Student: The target is a DUF4440 domain-containing protein from Candidatus Melainabacteria bacterium.

Target sequence: MDTTTVQYEIQVLEDKLVEAELRPDPNFFQTYLDDNAIMVNEGNAAMMKDKVVAAHQPGAGPKFTRVEMFDMQIIDHGTAAVVVCNGEYEMPGKTHKLKFTRTWVKKPEGWRIVSGTVA

Starting minibinder: SADLLARMRAVYQQPDLPDYLKNWVQFFISVFRDSEEDGDDGEEGEEADRLLAAAFDEWLADALPVYREALRRALGQ

Folding the sequences together gives this model.
Amino acid sequence: MDTTTVQYEIQVLEDKLVEAELRPDPNFFQTYLDDNAIMVNEGNAAMMKDKVVAAHQPGAGPKFTRVEMFDMQIIDHGTAAVVVCNGEYEMPGKTHKLKFTRTWVKKPEGWRIVSGTVA
Amino acid sequence: SADLLARMRAVYQQPDLPDYLKNWVQFFISVFRDSEEDGDDGEEGEEADRLLAAAFDEWLADALPVYREALRRALGQ
Repeated sequence: MDTTTVQYEIQVLEDKLVEAELRPDPNFFQTYLDDNAIMVNEGNAAMMKDKVVAAHQPGAGPKFTRVEMFDMQIIDHGTAAVVVCNGEYEMPGKTHKLKFTRTWVKKPEGWRIVSGTVA
Repeated sequence: SADLLARMRAVYQQPDLPDYLKNWVQFFISVFRDSEEDGDDGEEGEEADRLLAAAFDEWLADALPVYREALRRALGQ
């Protein structure tokens, strides 16, 4: 099956997201989260963009040795895309497995994440 | 073990802990729960618990220097 243009564009951005989780890189999240983006993690209050950016400042989170996303499905809705994937986050002595959803919307300035969950 | 989980929960309950740091504490709690679900009580399970405790303590020491004294009071230290 041929990959759509939306699927290509979102895959490029999702690869950058993986690197931004690992480095970490708060500038990725400052750029690509919509100003009204909302992120929900199991058991926590929903976080808006400013808190997500803060969580990815160097030193704010754990030191990961590897971050990977896999089994990615990118569902093309034209001016929106829904991503579902599995992730692995590795620390010394432990690999933690997560499942993600993310919704991207094409804005005049480009694609932006408007919502996500992790479980 | 139960001591590690109690320590993580005590940090989670700290008043004035920024929400993004609460999110990272919950991440550590999730890692702990996955280890318990695997059910490894042998030497490998004990080593994994020690490594997780070390990672949590290192993270806490790096992330919260401004709040370090308040957290020590909450943990009874």

Tutor: Every structure and binding outcome here is a computer prediction, not a measurement.

Student: The first candidate has binder mutations F27I and R33L. F27 rests against target P62, F64, M91 and H96, while R33 has no stable contact. What happens?

Tutor: The pair is predicted to diminish binding, so the start remains the working design. The binder cannot be placed reliably, leaving its contacts unknown. Losing the aromatic ring is a plausible cause.

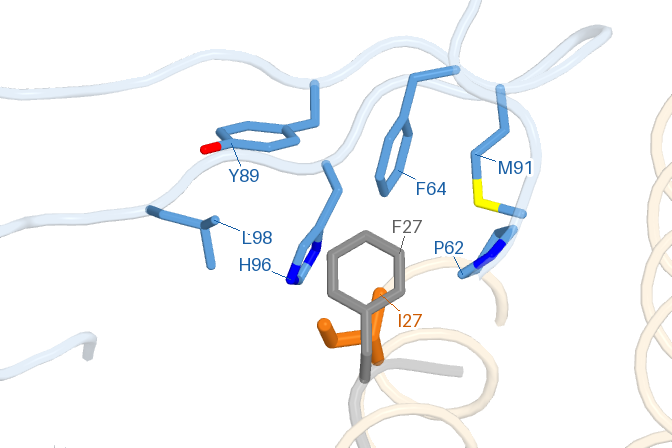
Binder mutation F27I, old side chain gray and new orange, with target P62, F64, M91 and H96 in blue. Only one of the repeated predictions is pictured each time, with dashes for its possible hydrogen bonds; the description keeps to bonds found in a majority of the models.

Student: What about Y20D with F28I? Y20 lies on target A54 and A55, and F28 on target P62 and M91.

Tutor: This comes out behind in the prediction, with no trustworthy placement. A charge beside alanines or a smaller side chain at 28 could spoil the nonpolar fit.

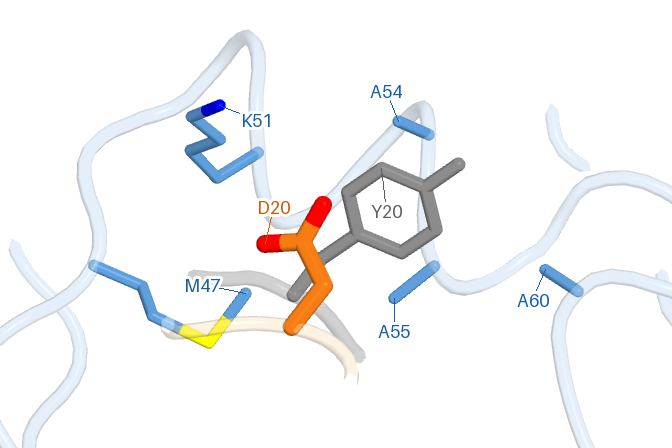
Y20D near target A54 and A55.

Student: And L21Y with N23S? L21 grazes target A60, while N23 hydrogen-bonds to target N41 and N44 and touches M47.

Tutor: Predicted binding is about the same, so neither is kept. Y21 finds no lasting partner and S23 only brushes target M47. A new salt bridge from binder D19 to target K51 may compensate.

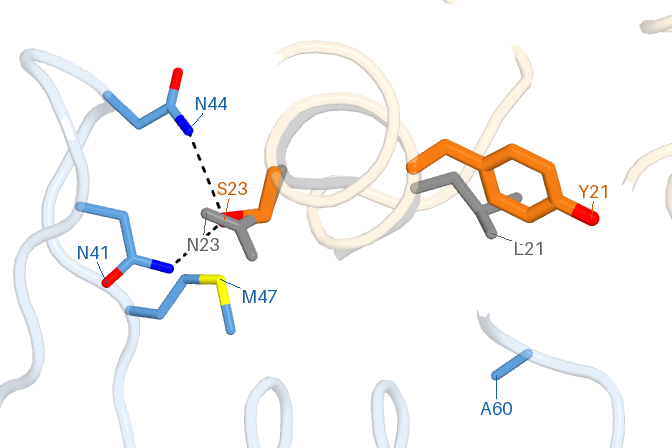
N23S and L21Y with target N41, N44, M47 and A60.

Student: How do R33T and L52I fare? R33 has no regular partner, and L52 just reaches target M91.

Tutor: Expected affinity hardly moves, and the working design stays. T33 is also unengaged and I52 skims target K94, so one marginal contact seems to replace another.

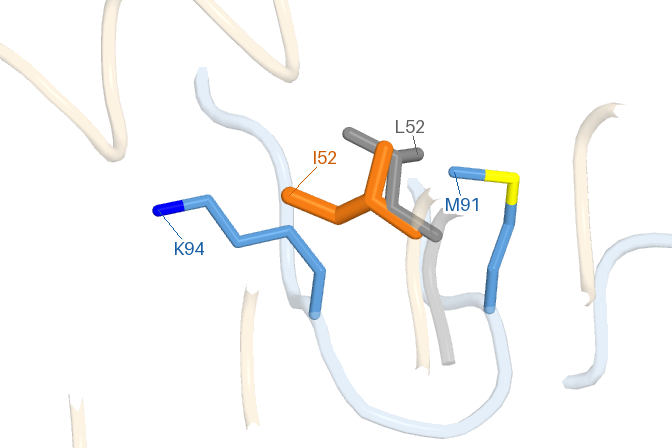
L52I beside target M91 and K94.

Student: Y20Q and L21W replace the tyrosine on target A54 and A55 and the leucine near target A60. What follows?

Tutor: The prediction is about level, and both are dropped. Q20 covers the same alanines, suggesting a ring is optional there, while W21 makes no consistent contact.

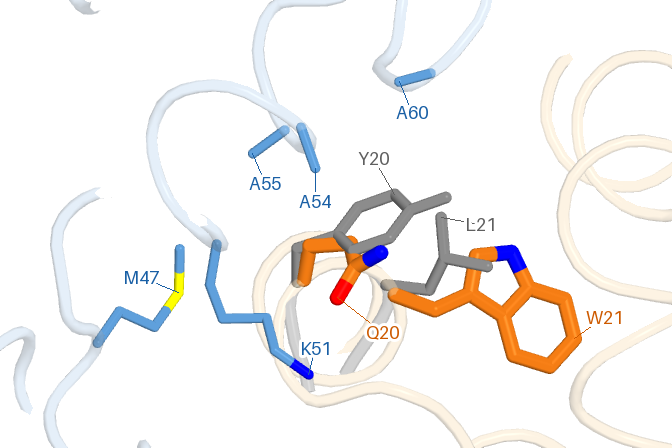
Y20Q and L21W with target A54, A55 and A60.

Student: Suppose R33Y changes the unengaged arginine, and E58A the glutamate salt-bridged to target K63?

Tutor: Affinity is expected to stay similar, and neither carries forward. Neither new residue engages the target. The bridge may be dispensable because binder D62 also pairs with that lysine.

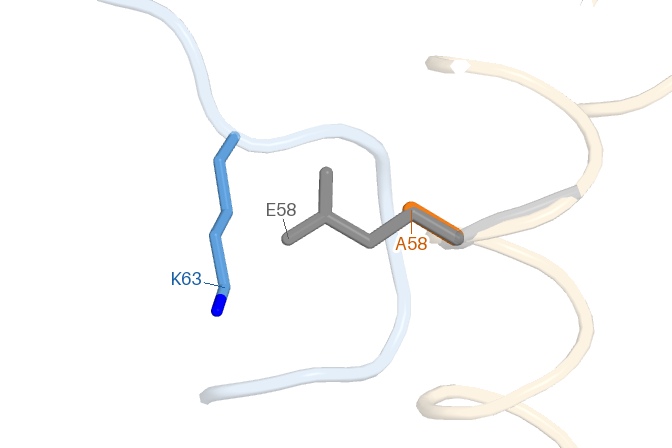
E58A beside target K63.

Student: What about D34E alone? D34 hydrogen-bonds to target H96.

Tutor: It is predicted to boost binding and enters the working design. E34 keeps that bond, lies against target K94 and H96, and hydrogen-bonds to the target's K97 backbone. The extra methylene probably gives the same charge more reach.

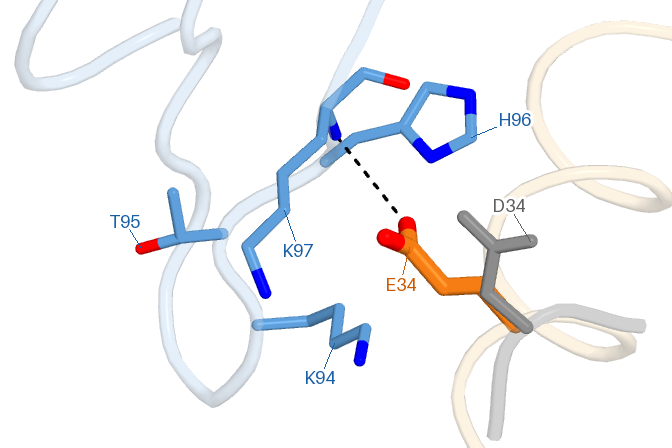
D34E with target K94, H96 and K97.

Student: Next come N23S and S35D. N23 now bonds to target N44 and touches M47, while S35 grazes target K94.

Tutor: The prediction shows little change, so both are left out. S23 bonds to target N41 and still meets M47, and D35 forms a salt bridge with target K94. Binder V31 loses its packing against target M91 and K94, perhaps offsetting that gain.

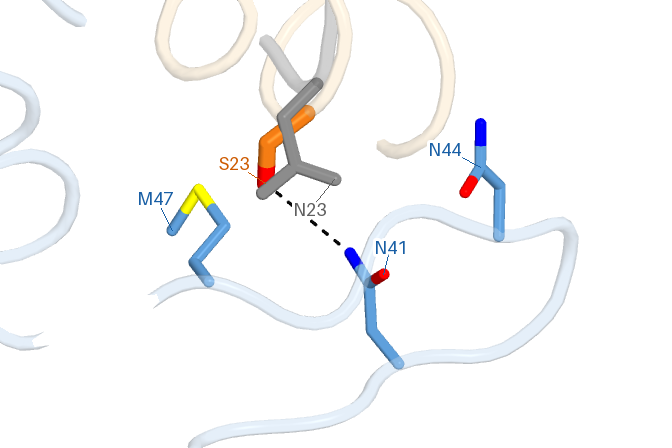
N23S with target N41, N44 and M47.

Student: And F32L with L52F? F32 lacks a stable contact, and L52 brushes target M91.

Tutor: This candidate comes out ahead in the prediction and becomes the working design. F52 settles against target M91 and K94, whereas L32 only skims that lysine. Binder A48 and A55 also gain contacts with target G93 and P92, respectively. The larger ring probably fills space beside this loop, though either mutation could contribute.

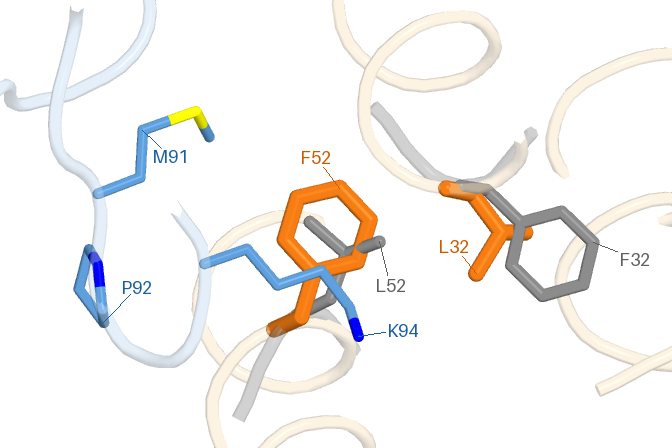
L52F and F32L with target M91, P92 and K94.

Student: What if F27Q accompanies the reversal F52L? F27 now touches target F64, Y89, M91 and H96, and F52 meets target M91 and K94.

Tutor: They are expected to reduce affinity sharply and are discarded. Q27 holds only target H96, with a hydrogen bond, and L52 scarcely reaches target M91 and P92. A polar bond apparently cannot replace the packing of two rings.

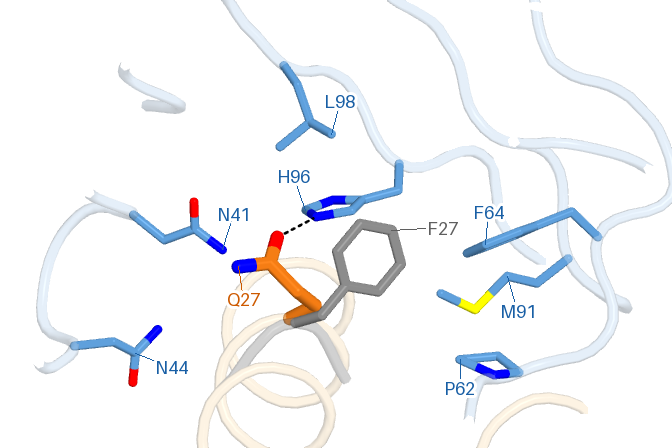
F27Q with target F64, M91 and H96.

Student: How about D19W with F27Y? D19 lightly touches target A45 and M47, and F27 occupies that largely aromatic patch.

Tutor: The pair falls far behind in the prediction. W19 lies on target A45, M47 and K51, while Y27 meets target F64 and M91 and bonds to H96. However, binder N23 and Q26 lose packing against target N44. Tryptophan's bulk or a poorly accommodated hydroxyl could be responsible.

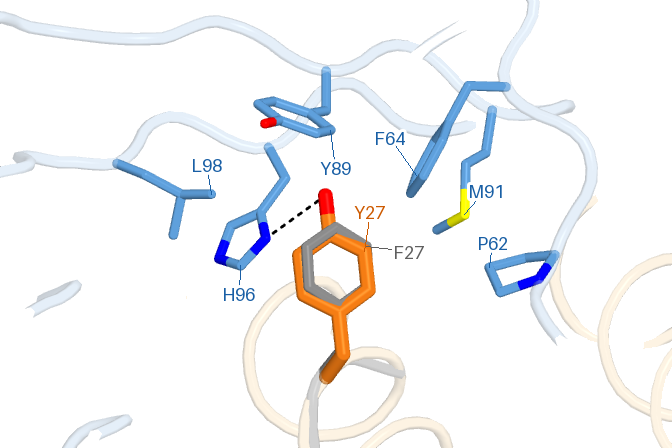
F27Y with target F64, Y89, M91 and H96.

Student: And N23Y alone? N23 currently sits against target N44 and M47.

Tutor: It is predicted to diminish binding greatly, so asparagine stays. Y23 reaches target M47, V52, A55 and H56, but the binder moves and its F27 leaves target M91 and H96. Since serine is tolerated, tyrosine is probably too large.

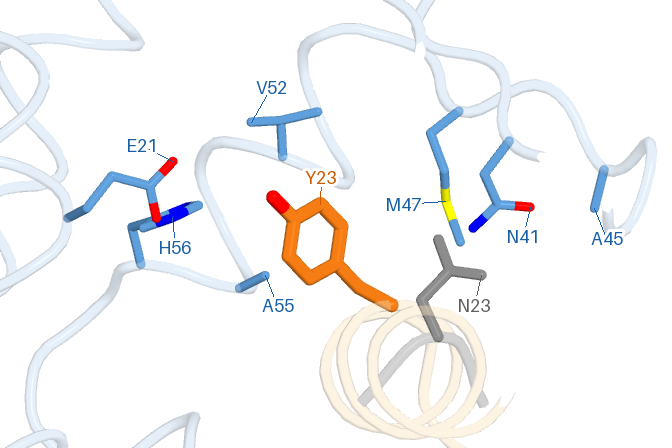
N23Y with target M47, V52, A55 and H56.

Student: What do F27W and S35N do? F27 contacts target F64, Y89, M91 and H96, and S35 now hydrogen-bonds to target K94.

Tutor: Together they are expected to reduce affinity, and neither is adopted. W27 trades target M91 for L98, while N35 touches target K94 and bonds to the T95 backbone. The patch may suit phenylalanine's size better, but the contacts give no clear explanation.

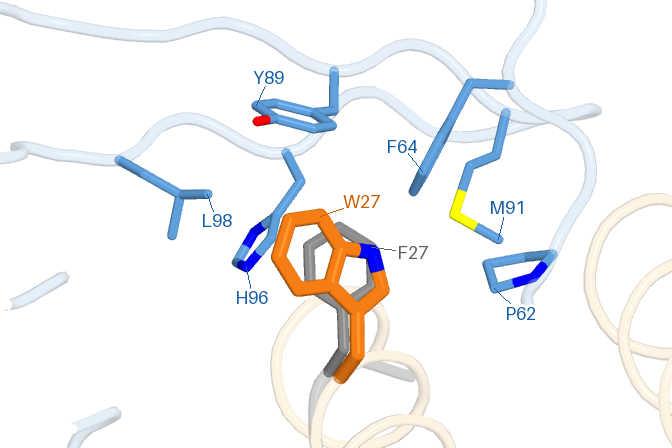
F27W with target F64, Y89, M91, H96 and L98.

Student: Consider V31A with D62N. V31 rests on target K94 and H96, and D62 has a salt bridge to target K63.

Tutor: These are expected to enhance affinity, and both join the working design. A31 retains target H96, and N62 merely grazes target G59. Binder F27, S30 and E34 gain packing on target L98, H96 and K97, respectively. Alanine may let the helix sit closer, although its effect is not isolated.

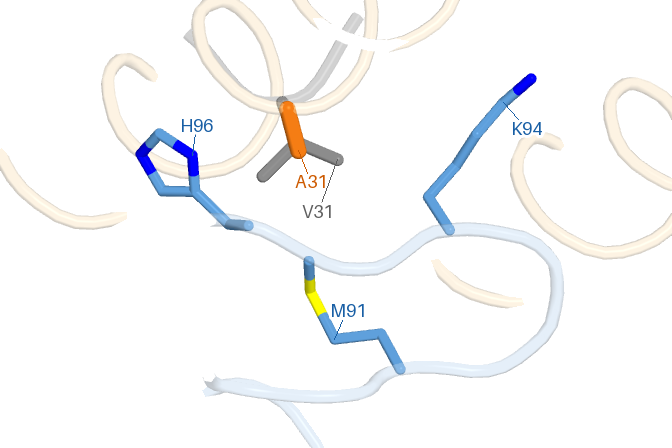
V31A with target M91, K94 and H96.

Student: What about Y20F with N23Y? Y20 covers target A54 and A55, while N23 bonds to target N44 and touches M47.

Tutor: In the prediction, this lands far behind. F20 keeps both alanines and adds target A60, but Y23 reaches toward target V52 and H56. The binder is displaced and its F27 loses target M91 and H96, again suggesting crowding at 23.

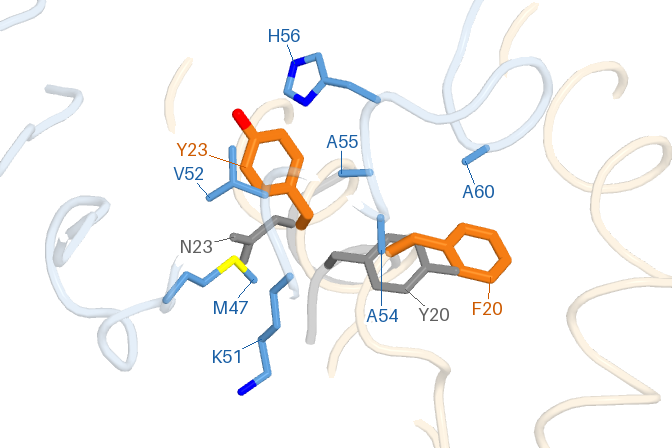
N23Y and Y20F with target V52, A54, A55, H56 and A60.

Student: And N23Y by itself in this working design, replacing the same asparagine on target N44 and M47?

Tutor: It is predicted to diminish binding severely, even without Y20F. Y23 meets target M47, V52, A55 and H56, and the repositioned binder's F27 and S30 lose target H96. The local gains seem to cost packing farther along the helix.

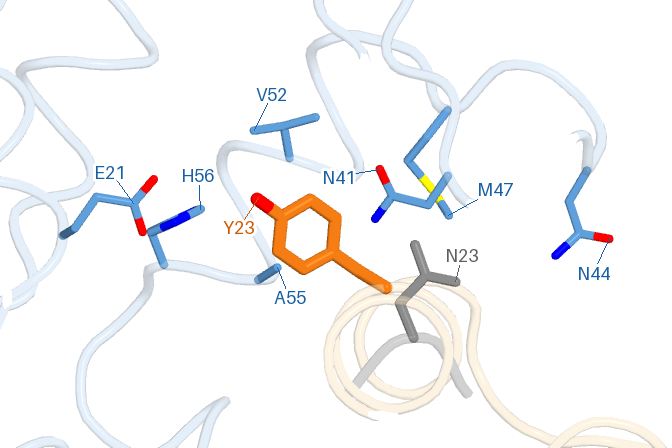
N23Y with target N44, M47, V52, A55 and H56.

Student: Which design is best overall?

Tutor: The one carrying V31A, F32L, D34E, L52F and D62N. It comes out far ahead of the start in the prediction, with a confidently modelled interface.

Its sequence: SADLLARMRAVYQQPDLPDYLKNWVQFFISALRESEEDGDDGEEGEEADRLFAAAFDEWLANALPVYREALRRALGQ

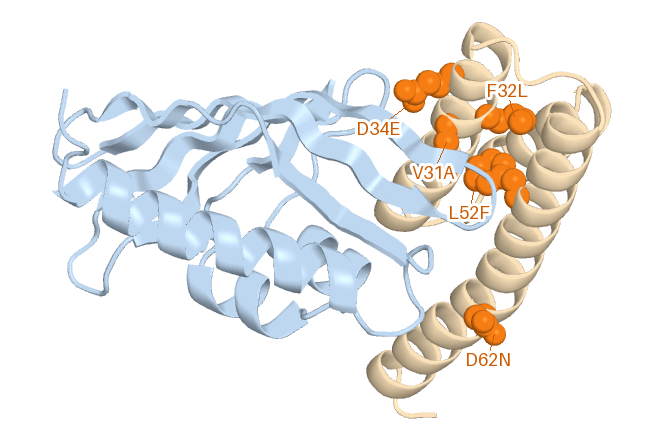
The final complex, with the target pale blue, the binder pale orange and side chains that differ from the start as orange spheres.

Student: So what does this target want from a binder?

Tutor: The predictions favor an aromatic core on the binder's second helix: F27 against target F64, Y89, M91, H96 and L98, with W24 and F28 around target P62. Along that helix, they favor a compact polar residue at 23 near target N44, and glutamate at 34 reaching the target's K97 backbone. On the third helix, W59 lies against target G61 and P62, though neither tryptophan is varied. Alanine at 31 and phenylalanine at 52, beside target H96 and M91 respectively, look helpful, each as part of a pair.

The salt bridges to target K63 appear optional. The clearest thing to avoid is tyrosine's bulk at 23. Replacing F27 also looks risky, since every candidate that does so falls behind in the prediction, though always alongside another mutation.